Scientist: How can a binder cover exposed hydrophobic side chains while satisfying the charged and polar groups beside them? That is the problem on this molybdenum cofactor carrier from Planctomycetota.

The target sequence: MPNSASQTTDAFVPHWIISGGQTGVDRGALDAAIALDLPHGGWCPAGRIAEDGRIPDRYLLQEHASRHYPDRTEQNVIDTDATLILYRDKISGGTALTKRICKRESRPCLAADLASPKTAAQRIRTWLDKTRPTNLNVAGPRESNSPGIGEQTRQMLTHIFRGGGGDIQSSLF

The starting minibinder, 71 residues long: MKTLAEIYFDENGIINEKAFEEFAKKSKKENWLEMFLLWVSMKKYFKKKGFSYEEIKEKFIEYYEKVKKSK

A model of the two together, with the target as the first chain:
């Protein structure tokens, strides 16, 4: 019998959380998965490189043959059921590349703006319940391009992966 | 050389119990890293064998739950 959170236990939660290990959204997603003891993984660049140096070993990522960020970004889209893009205000750079790859590969893709956290959470909840991806790739800007976004991602996805939705506490953002 | 799908499953999608027993001896870190690559392998291998996406998903979830119970 479900516990006191049974209304959210019908909410779909992916079995695997995937990212490229970069700072910002990538790292926030992996941190949320680790905090909830959810399996995580993904492809990272050869050498485990990120803007803050070598990706720490606690992130259980497979090294791609390439050192170039776009190559492992493409592989993570291809090797997962769906991609969630988290951003703040606008999409550019490598995040825009991810969106283009999802379209090219006909992969389900949702882009949610953390500047409107209640709306983002509701959109993510609805999308996950409909799409039901076994593996979820999470992408978005690096920390230097959107300061604070790593922690915002961790808070959002901790809430979502517990079965939450539009009831998120916007004051945390 | 066998793919991960061929190591952990036979061609009919039945878990290879001997391979699972060796997998269960591995650390949690090794298990999770391999589980992602197993999913990648299963999608390719079993699609080619005529399995539907939902059938492949069911087989992967069965394996995942078996791993969780072993811990």
């Amino acid at each position: 019998m479900p516990n006191s959170a049974s209304q959210t236990t019908d909410a779909f939660v992916p079995h695997w959380i995937i990212s490229g290990g970069q700072t910002g959204v990538d790292r926030g997603a992996l941190d949320a998965a680790i905090a909830l003891d959810l399996p995580h993984g993904g492809w990272c660049p050869a050498g485990r490189i990120a803007e803050d140096g070598r990706i720490p070993d606690r992130y259980l990522l497979q090294e791609h043959a390439s050192r170039h960020y776009p190559d492992r970004t493409e592989q993570n889209v291809i090797d997962t059921d769906a991609t969630l893009i988290l951003y703040r205000d606008k999409i550019s750079g490598g995040t825009a590349l991810t969106k283009r790859i999802c379209k090219r590969e006909s992969r389900p893709c949702l882009a949610a703006d953390l500047a409107s956290p209640k709306t983002a959470a509701q959109r993510i909840r609805t999308w996950l319940d409909k799409t039901r991806p076994t593996n979820l790739n999470v992408a978005g800007p690096r920390e230097s391009n959107s300061p604070g976004i790593g922690e915002q991602t961790r808070q959002m996805l901790t809430h979502i992966f517990r079965g939450g939705g539009g009831d998120i506490q916007s004051s945390l953002f | 050389m066998k793919t991960l799908a061929e190591i952990y499953f036979d061609e009919n999608g039945i878990i290879n119990e001997k391979a699972f027993e060796e997998f269960a001896k591995k650390s949690k870190k090794e298990n999770w890293l391999e589980m992602f690559l197993l999913w990648v392998s299963m999608k390719k291998y079993f699609k080619k064998k005529g399995f539907s996406y939902e059938e492949i998903k069911e087989k992967f979830i069965e394996y995942y739950e078996k791993v969780k119970k072993s811990k």

Colleague: Every structure and outcome here is computed, with nothing measured in a lab. Each mutant carries substitutions in the binder and is compared with the current lead, initially the starting design.

Scientist: What is the expected effect of valine 40 to histidine?

Colleague: It is expected to diminish binding greatly. Val40, in the binder's third helix, rests against target Asp79. The mutant cannot be placed reliably, so crowding by the larger, polar ring is only a guess.

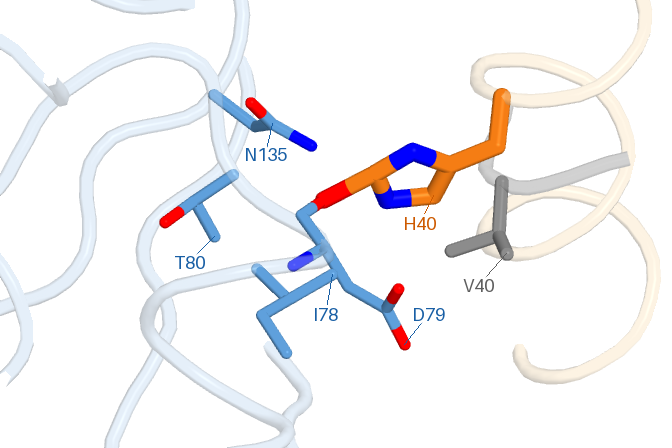
Valine 40 to histidine near target Asp79, with the old side chain gray, the new one orange and target residues blue. Throughout, dashed lines are the polar contacts of just the one model drawn; the description keeps to bonds found in a majority of the models.

Scientist: Do leucine 37 to lysine, valine 40 to proline and phenylalanine 60 to glutamate strengthen or weaken the complex?

Colleague: They are predicted to weaken it severely. All three keep their neighbours, and Glu60, in the binder's fourth helix, adds a hydrogen bond to target Asn135, but binder Trp32 leaves target Trp16. Proline may distort its helix, though its effect isn't isolated.

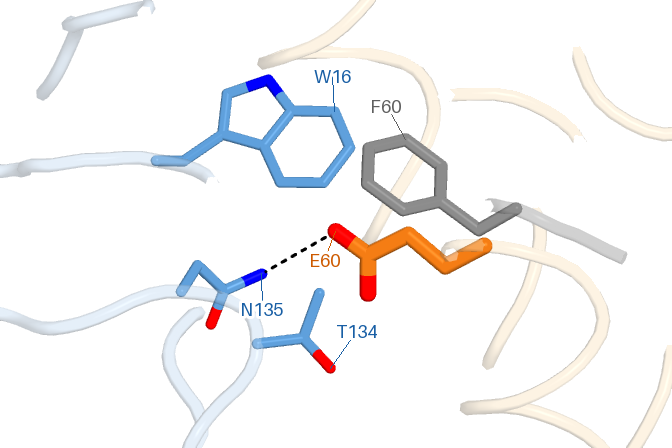
Phenylalanine 60 to glutamate, with target Trp16, Thr134 and Asn135.

Scientist: With methionine 35 to isoleucine and isoleucine 61 to alanine, is affinity gained or lost?

Colleague: Predicted affinity is lost. Position 35 still meets target Trp16, while alanine gives up a faint contact with target His15. Those small differences explain little.

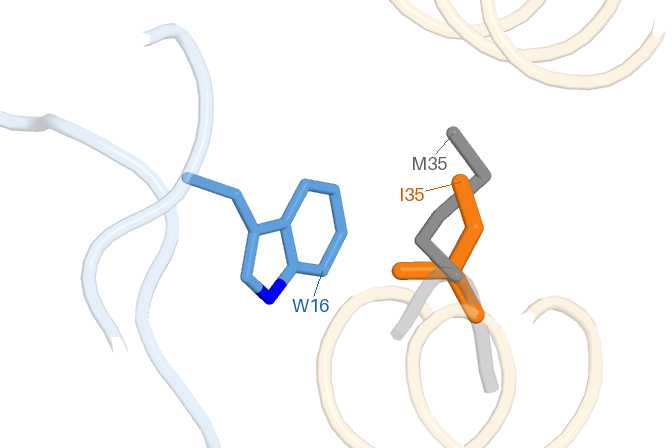
Methionine 35 to isoleucine, with target Trp16.

Scientist: Would lysine 43 to phenylalanine, isoleucine 61 to leucine and tyrosine 64 to glutamate tighten or loosen the grip?

Colleague: The modelled grip loosens sharply. Phenylalanine removes a like charge near target Arg107 but finds no partner. Leucine and glutamate both reach target His15, yet tyrosine's packing against target Trp16 and Pro39 disappears. A carboxylate may suit that hydrophobic edge poorly.

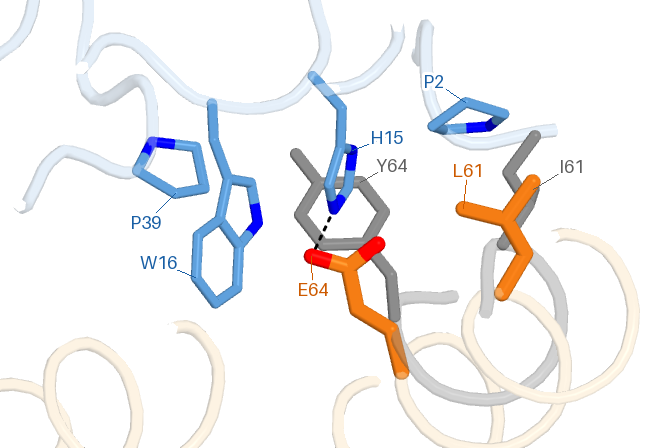
Tyrosine 64 to glutamate and isoleucine 61 to leucine, with target His15, Trp16 and Pro39.

Scientist: Do tryptophan 32 to histidine and lysine 57 to threonine improve or worsen binding?

Colleague: They worsen predicted binding. The smaller ring keeps target Trp16 and Leu60 but loses Asp37, Leu38 and Pro39. Binder Lys57's hydrogen bond to the target's Arg132 backbone also goes, as does binder Lys28's salt bridge to target Asp37.

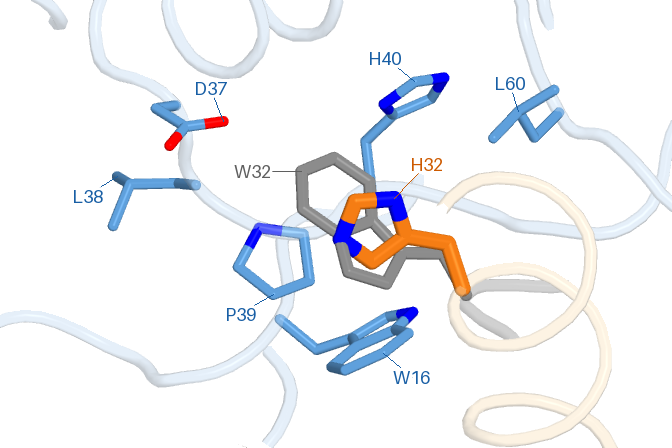
Tryptophan 32 to histidine, with target Trp16, Pro39 and Leu60.

Scientist: Tryptophan 32 to tyrosine with tyrosine 64 to histidine: gain, loss or wash?

Colleague: A predicted wash. Both rings cover less, but tyrosine retains target Pro39 and Leu60, and histidine retains target His15 and Trp16, which may be enough.

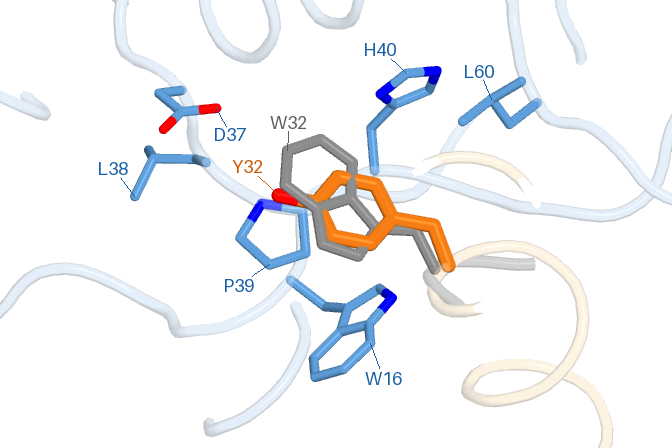
Tryptophan 32 to tyrosine, with target Pro39 and Leu60.

Scientist: What should I expect from leucine 33 to isoleucine?

Colleague: It is expected to enhance binding, and becomes the current lead. Both isomers lie against target Leu60, so the contacts don't reveal why.

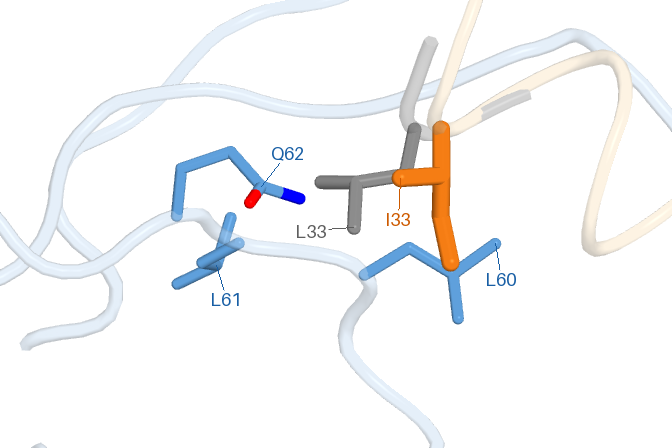
Leucine 33 to isoleucine, with target Leu60 and Gln62.

Scientist: Do tryptophan 32 to serine and phenylalanine 36 to valine strengthen or weaken the complex?

Colleague: They greatly weaken the modelled complex, leaving its arrangement uncertain. In the current lead, the tryptophan covers target Asp37, Leu38, Pro39 and Leu60, and the phenylalanine covers target Ile18, Gly42, Trp43 and Gln62. Small side chains probably cannot span that surface.

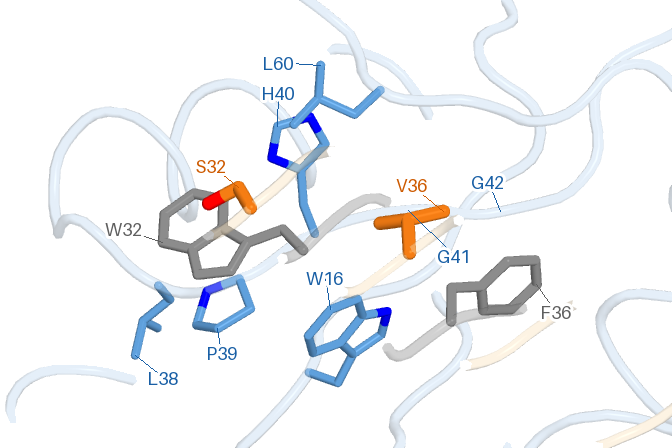
Tryptophan 32 to serine and phenylalanine 36 to valine, with target Pro39, Gly42 and Leu60.

Scientist: Does a mutant with tryptophan 32 to valine and methionine 35 to tyrosine gain or lose affinity?

Colleague: It loses much predicted affinity. Tyrosine leans on target Trp16, which methionine only grazes in the current lead, but valine misses target Asp37 and Leu38. Either substitution could be responsible.

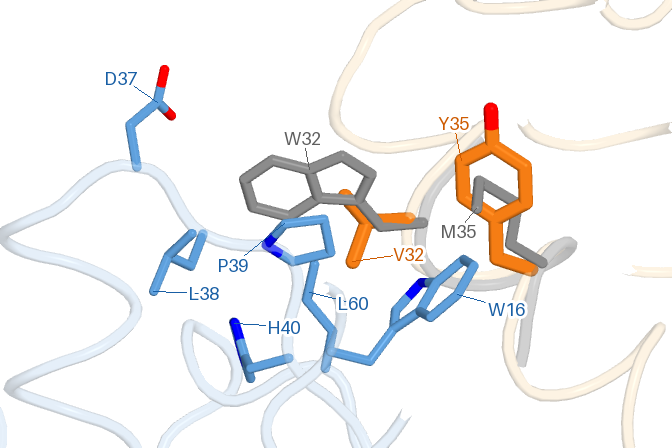
Tryptophan 32 to valine and methionine 35 to tyrosine, with target Trp16, Pro39 and Leu60.

Scientist: Would methionine 35 to valine alone tighten or loosen the grip?

Colleague: It is predicted to loosen it greatly. Valine contacts target Trp16, but binder Trp32 loses target Asp37 and Leu38, and binder Phe36 loses target Gln62. A short, branched residue may seat the helix differently from flexible methionine.

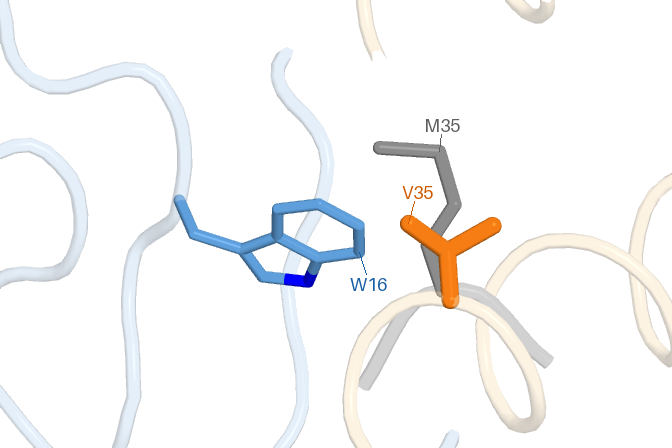
Methionine 35 to valine, with target Trp16.

Scientist: Do phenylalanine 60 to arginine and isoleucine 61 to valine improve or worsen binding?

Colleague: They improve computed binding, and both join the current lead. Where phenylalanine rests on target Trp16 and Thr134, arginine forms a salt bridge with target Asp81 and hydrogen bonds to Thr134 and Asn135. Valine keeps isoleucine's contact with target Thr134. The polar network is a plausible cause, though the substitutions aren't separated.

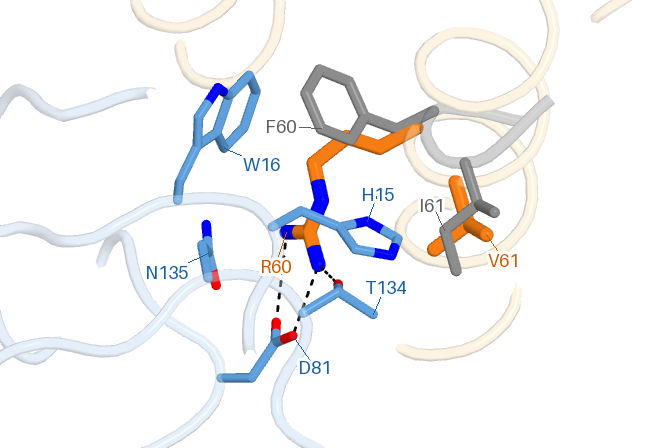
Phenylalanine 60 to arginine and isoleucine 61 to valine, with target Asp81, Thr134 and Asn135.

Scientist: Tryptophan 32 to tyrosine, arginine 60 to tyrosine and tyrosine 64 to tryptophan: gain, loss or wash?

Colleague: A large predicted loss. Position 32 covers less, position 60 loses its salt bridge and hydrogen bonds, and position 64 trades target His15 for Trp16 and Pro39. Binder Tyr32 is tolerated in an earlier mutant, so I suspect the other substitutions.

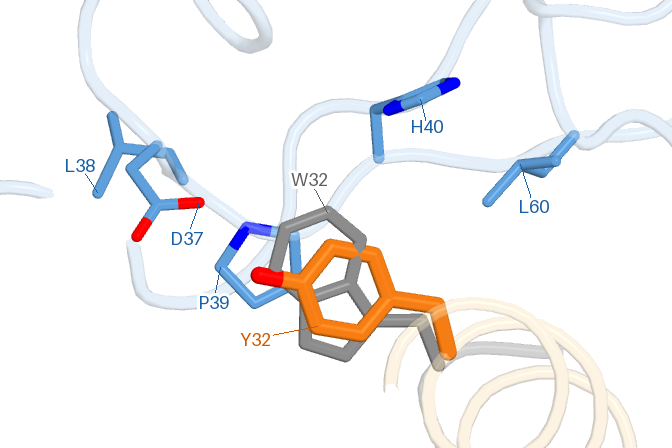
Tryptophan 32 to tyrosine, with target Asp37, Pro39 and Leu60.

Scientist: What is the expected effect of serine 27 to asparagine with glutamate 34 to isoleucine?

Colleague: They are expected to diminish binding. Neither position holds a target contact before or after. Binder Arg60 loses its hydrogen bond to target Asn135, suggesting an indirect effect.

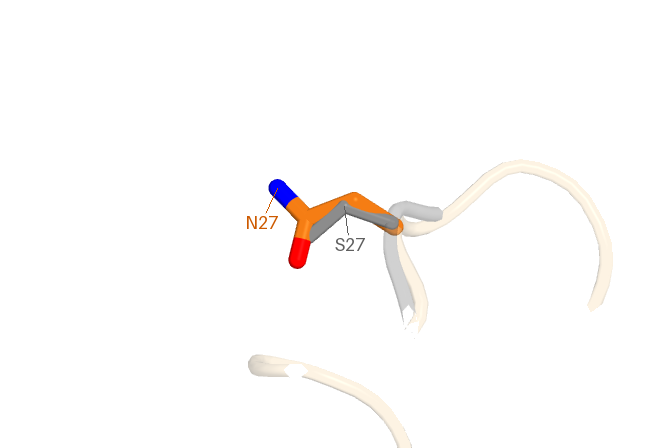
Serine 27 to asparagine, with no target residue nearby.

Scientist: Do lysine 29 to proline and methionine 35 to arginine strengthen or weaken the complex?

Colleague: The prediction is a far weaker complex, with no dependable placement. The original residues touch target Leu60 and Trp16, respectively. Proline may disturb the helix, or arginine may fit methionine's place poorly.

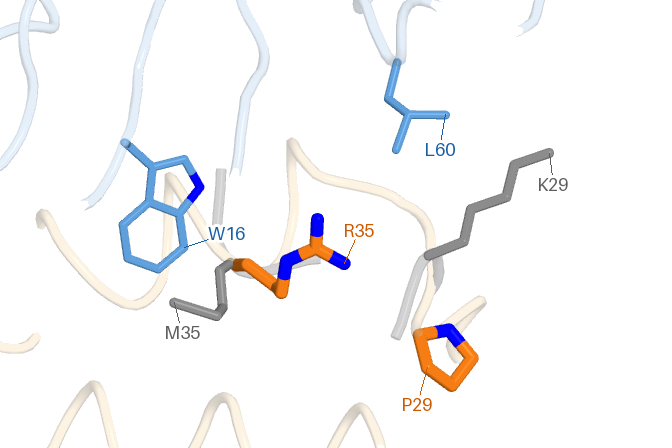
Methionine 35 to arginine and lysine 29 to proline, with target Trp16 and Leu60.

Scientist: Does tyrosine 64 to glutamine gain or lose affinity?

Colleague: Neither; predicted affinity is roughly conserved. Packing against target His15 gives way to glancing contacts with target His15, Trp16 and Thr134, so the ring seems dispensable.

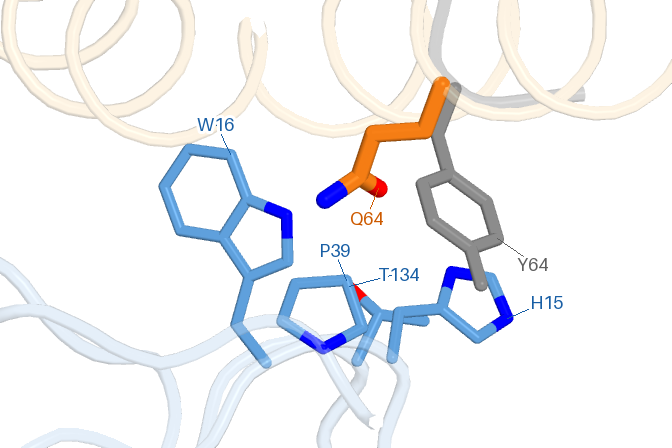
Tyrosine 64 to glutamine, with target His15, Trp16 and Thr134.

Scientist: Would asparagine 12 to lysine, phenylalanine 51 to tryptophan and tyrosine 63 to phenylalanine tighten or loosen the grip?

Colleague: They tighten the modelled grip, and all enter the current lead. None of these positions steadily touches the target before or after, so contacts leave the gain unexplained.

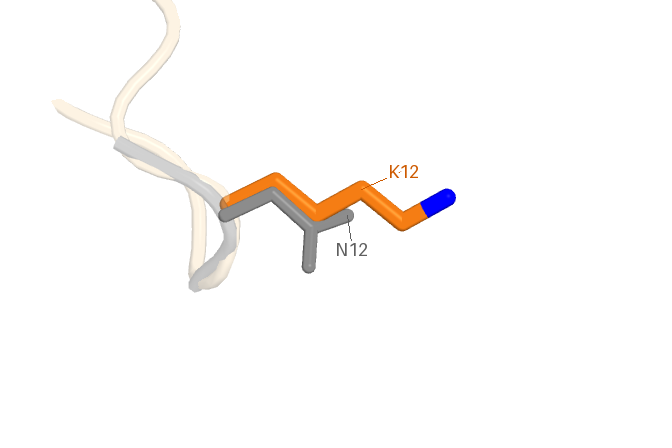
Asparagine 12 to lysine, with no target residue nearby.

Scientist: Do lysine 28 to methionine, lysine 43 to arginine and valine 61 to isoleucine improve or worsen binding?

Colleague: They worsen predicted binding. Arginine preserves the links lysine now makes to target Asp79 and the Ile78 backbone, and isoleucine still meets target Thr134. Methionine forfeits the salt bridge to target Asp37, which may be the cost.

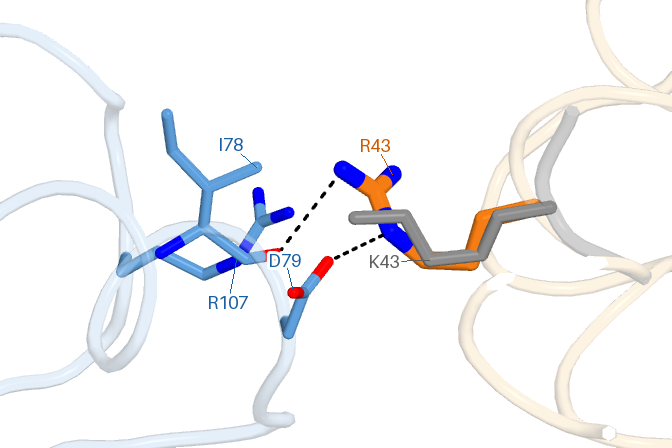
Lysine 43 to arginine, with target Ile78, Asp79 and Arg107.

Scientist: Lysine 29 to leucine, leucine 37 to histidine and tyrosine 64 to phenylalanine: gain, loss or wash?

Colleague: A predicted loss. Histidine adds a hydrogen bond to target Gln62 and phenylalanine adds contact with target Pro39, while position 29 nearly loses target Leu60. These mixed changes identify no single cause.

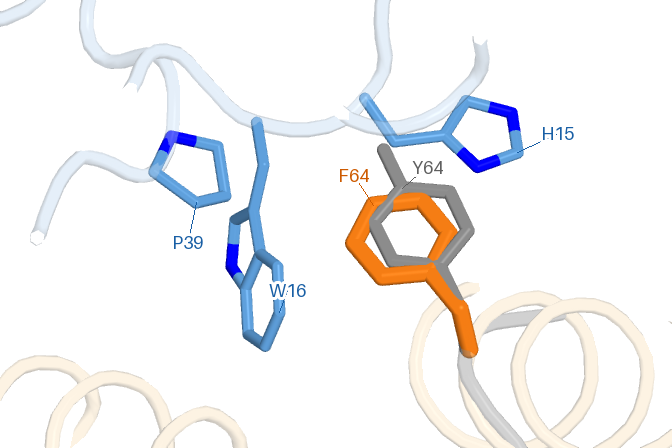
Tyrosine 64 to phenylalanine, with target His15, Trp16 and Pro39.

Scientist: Which design is best overall?

Colleague: The current lead, predicted to bind far better than the start: MKTLAEIYFDEKGIINEKAFEEFAKKSKKENWIEMFLLWVSMKKYFKKKGWSYEEIKEKRVEFYEKVKKSK

This binder carries Lys12, Ile33, Trp51, Arg60, Val61 and Phe63 as its new residues.

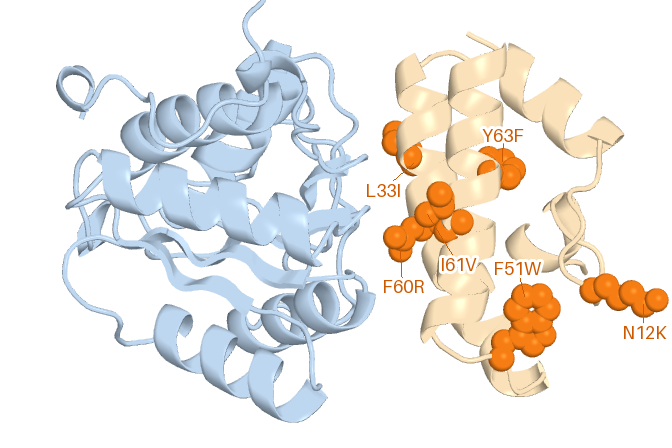
The final complex, with the target pale blue, the binder pale orange and changed side chains as orange spheres.

Scientist: What does this target want from a binder?

Colleague: The predictions favor a hydrophobic helix face bordered by positive charges. That face offers a large aromatic at position 32 for target Pro39 and Leu60, isoleucine at 33 for target Leu60, methionine at 35 for target Trp16, and phenylalanine at 36 and compact valine at 40 for target Trp43.

Around it, binder Lys28 pairs with target Asp37, binder Lys43 with target Asp79, and binder Lys57 and Arg60 with target Asp81, which also hydrogen-bonds to binder Tyr53. Position 64 tolerates neutral, polar glutamine.

The clearest things to avoid in the binder are histidine at 40 and valine at 35. Combined substitutions also argue, less directly, against shrinking the aromatics at 32 and 36 to small residues, putting proline in the third helix, placing glutamate at 60 or 64, and removing the charges that meet the target's aspartates.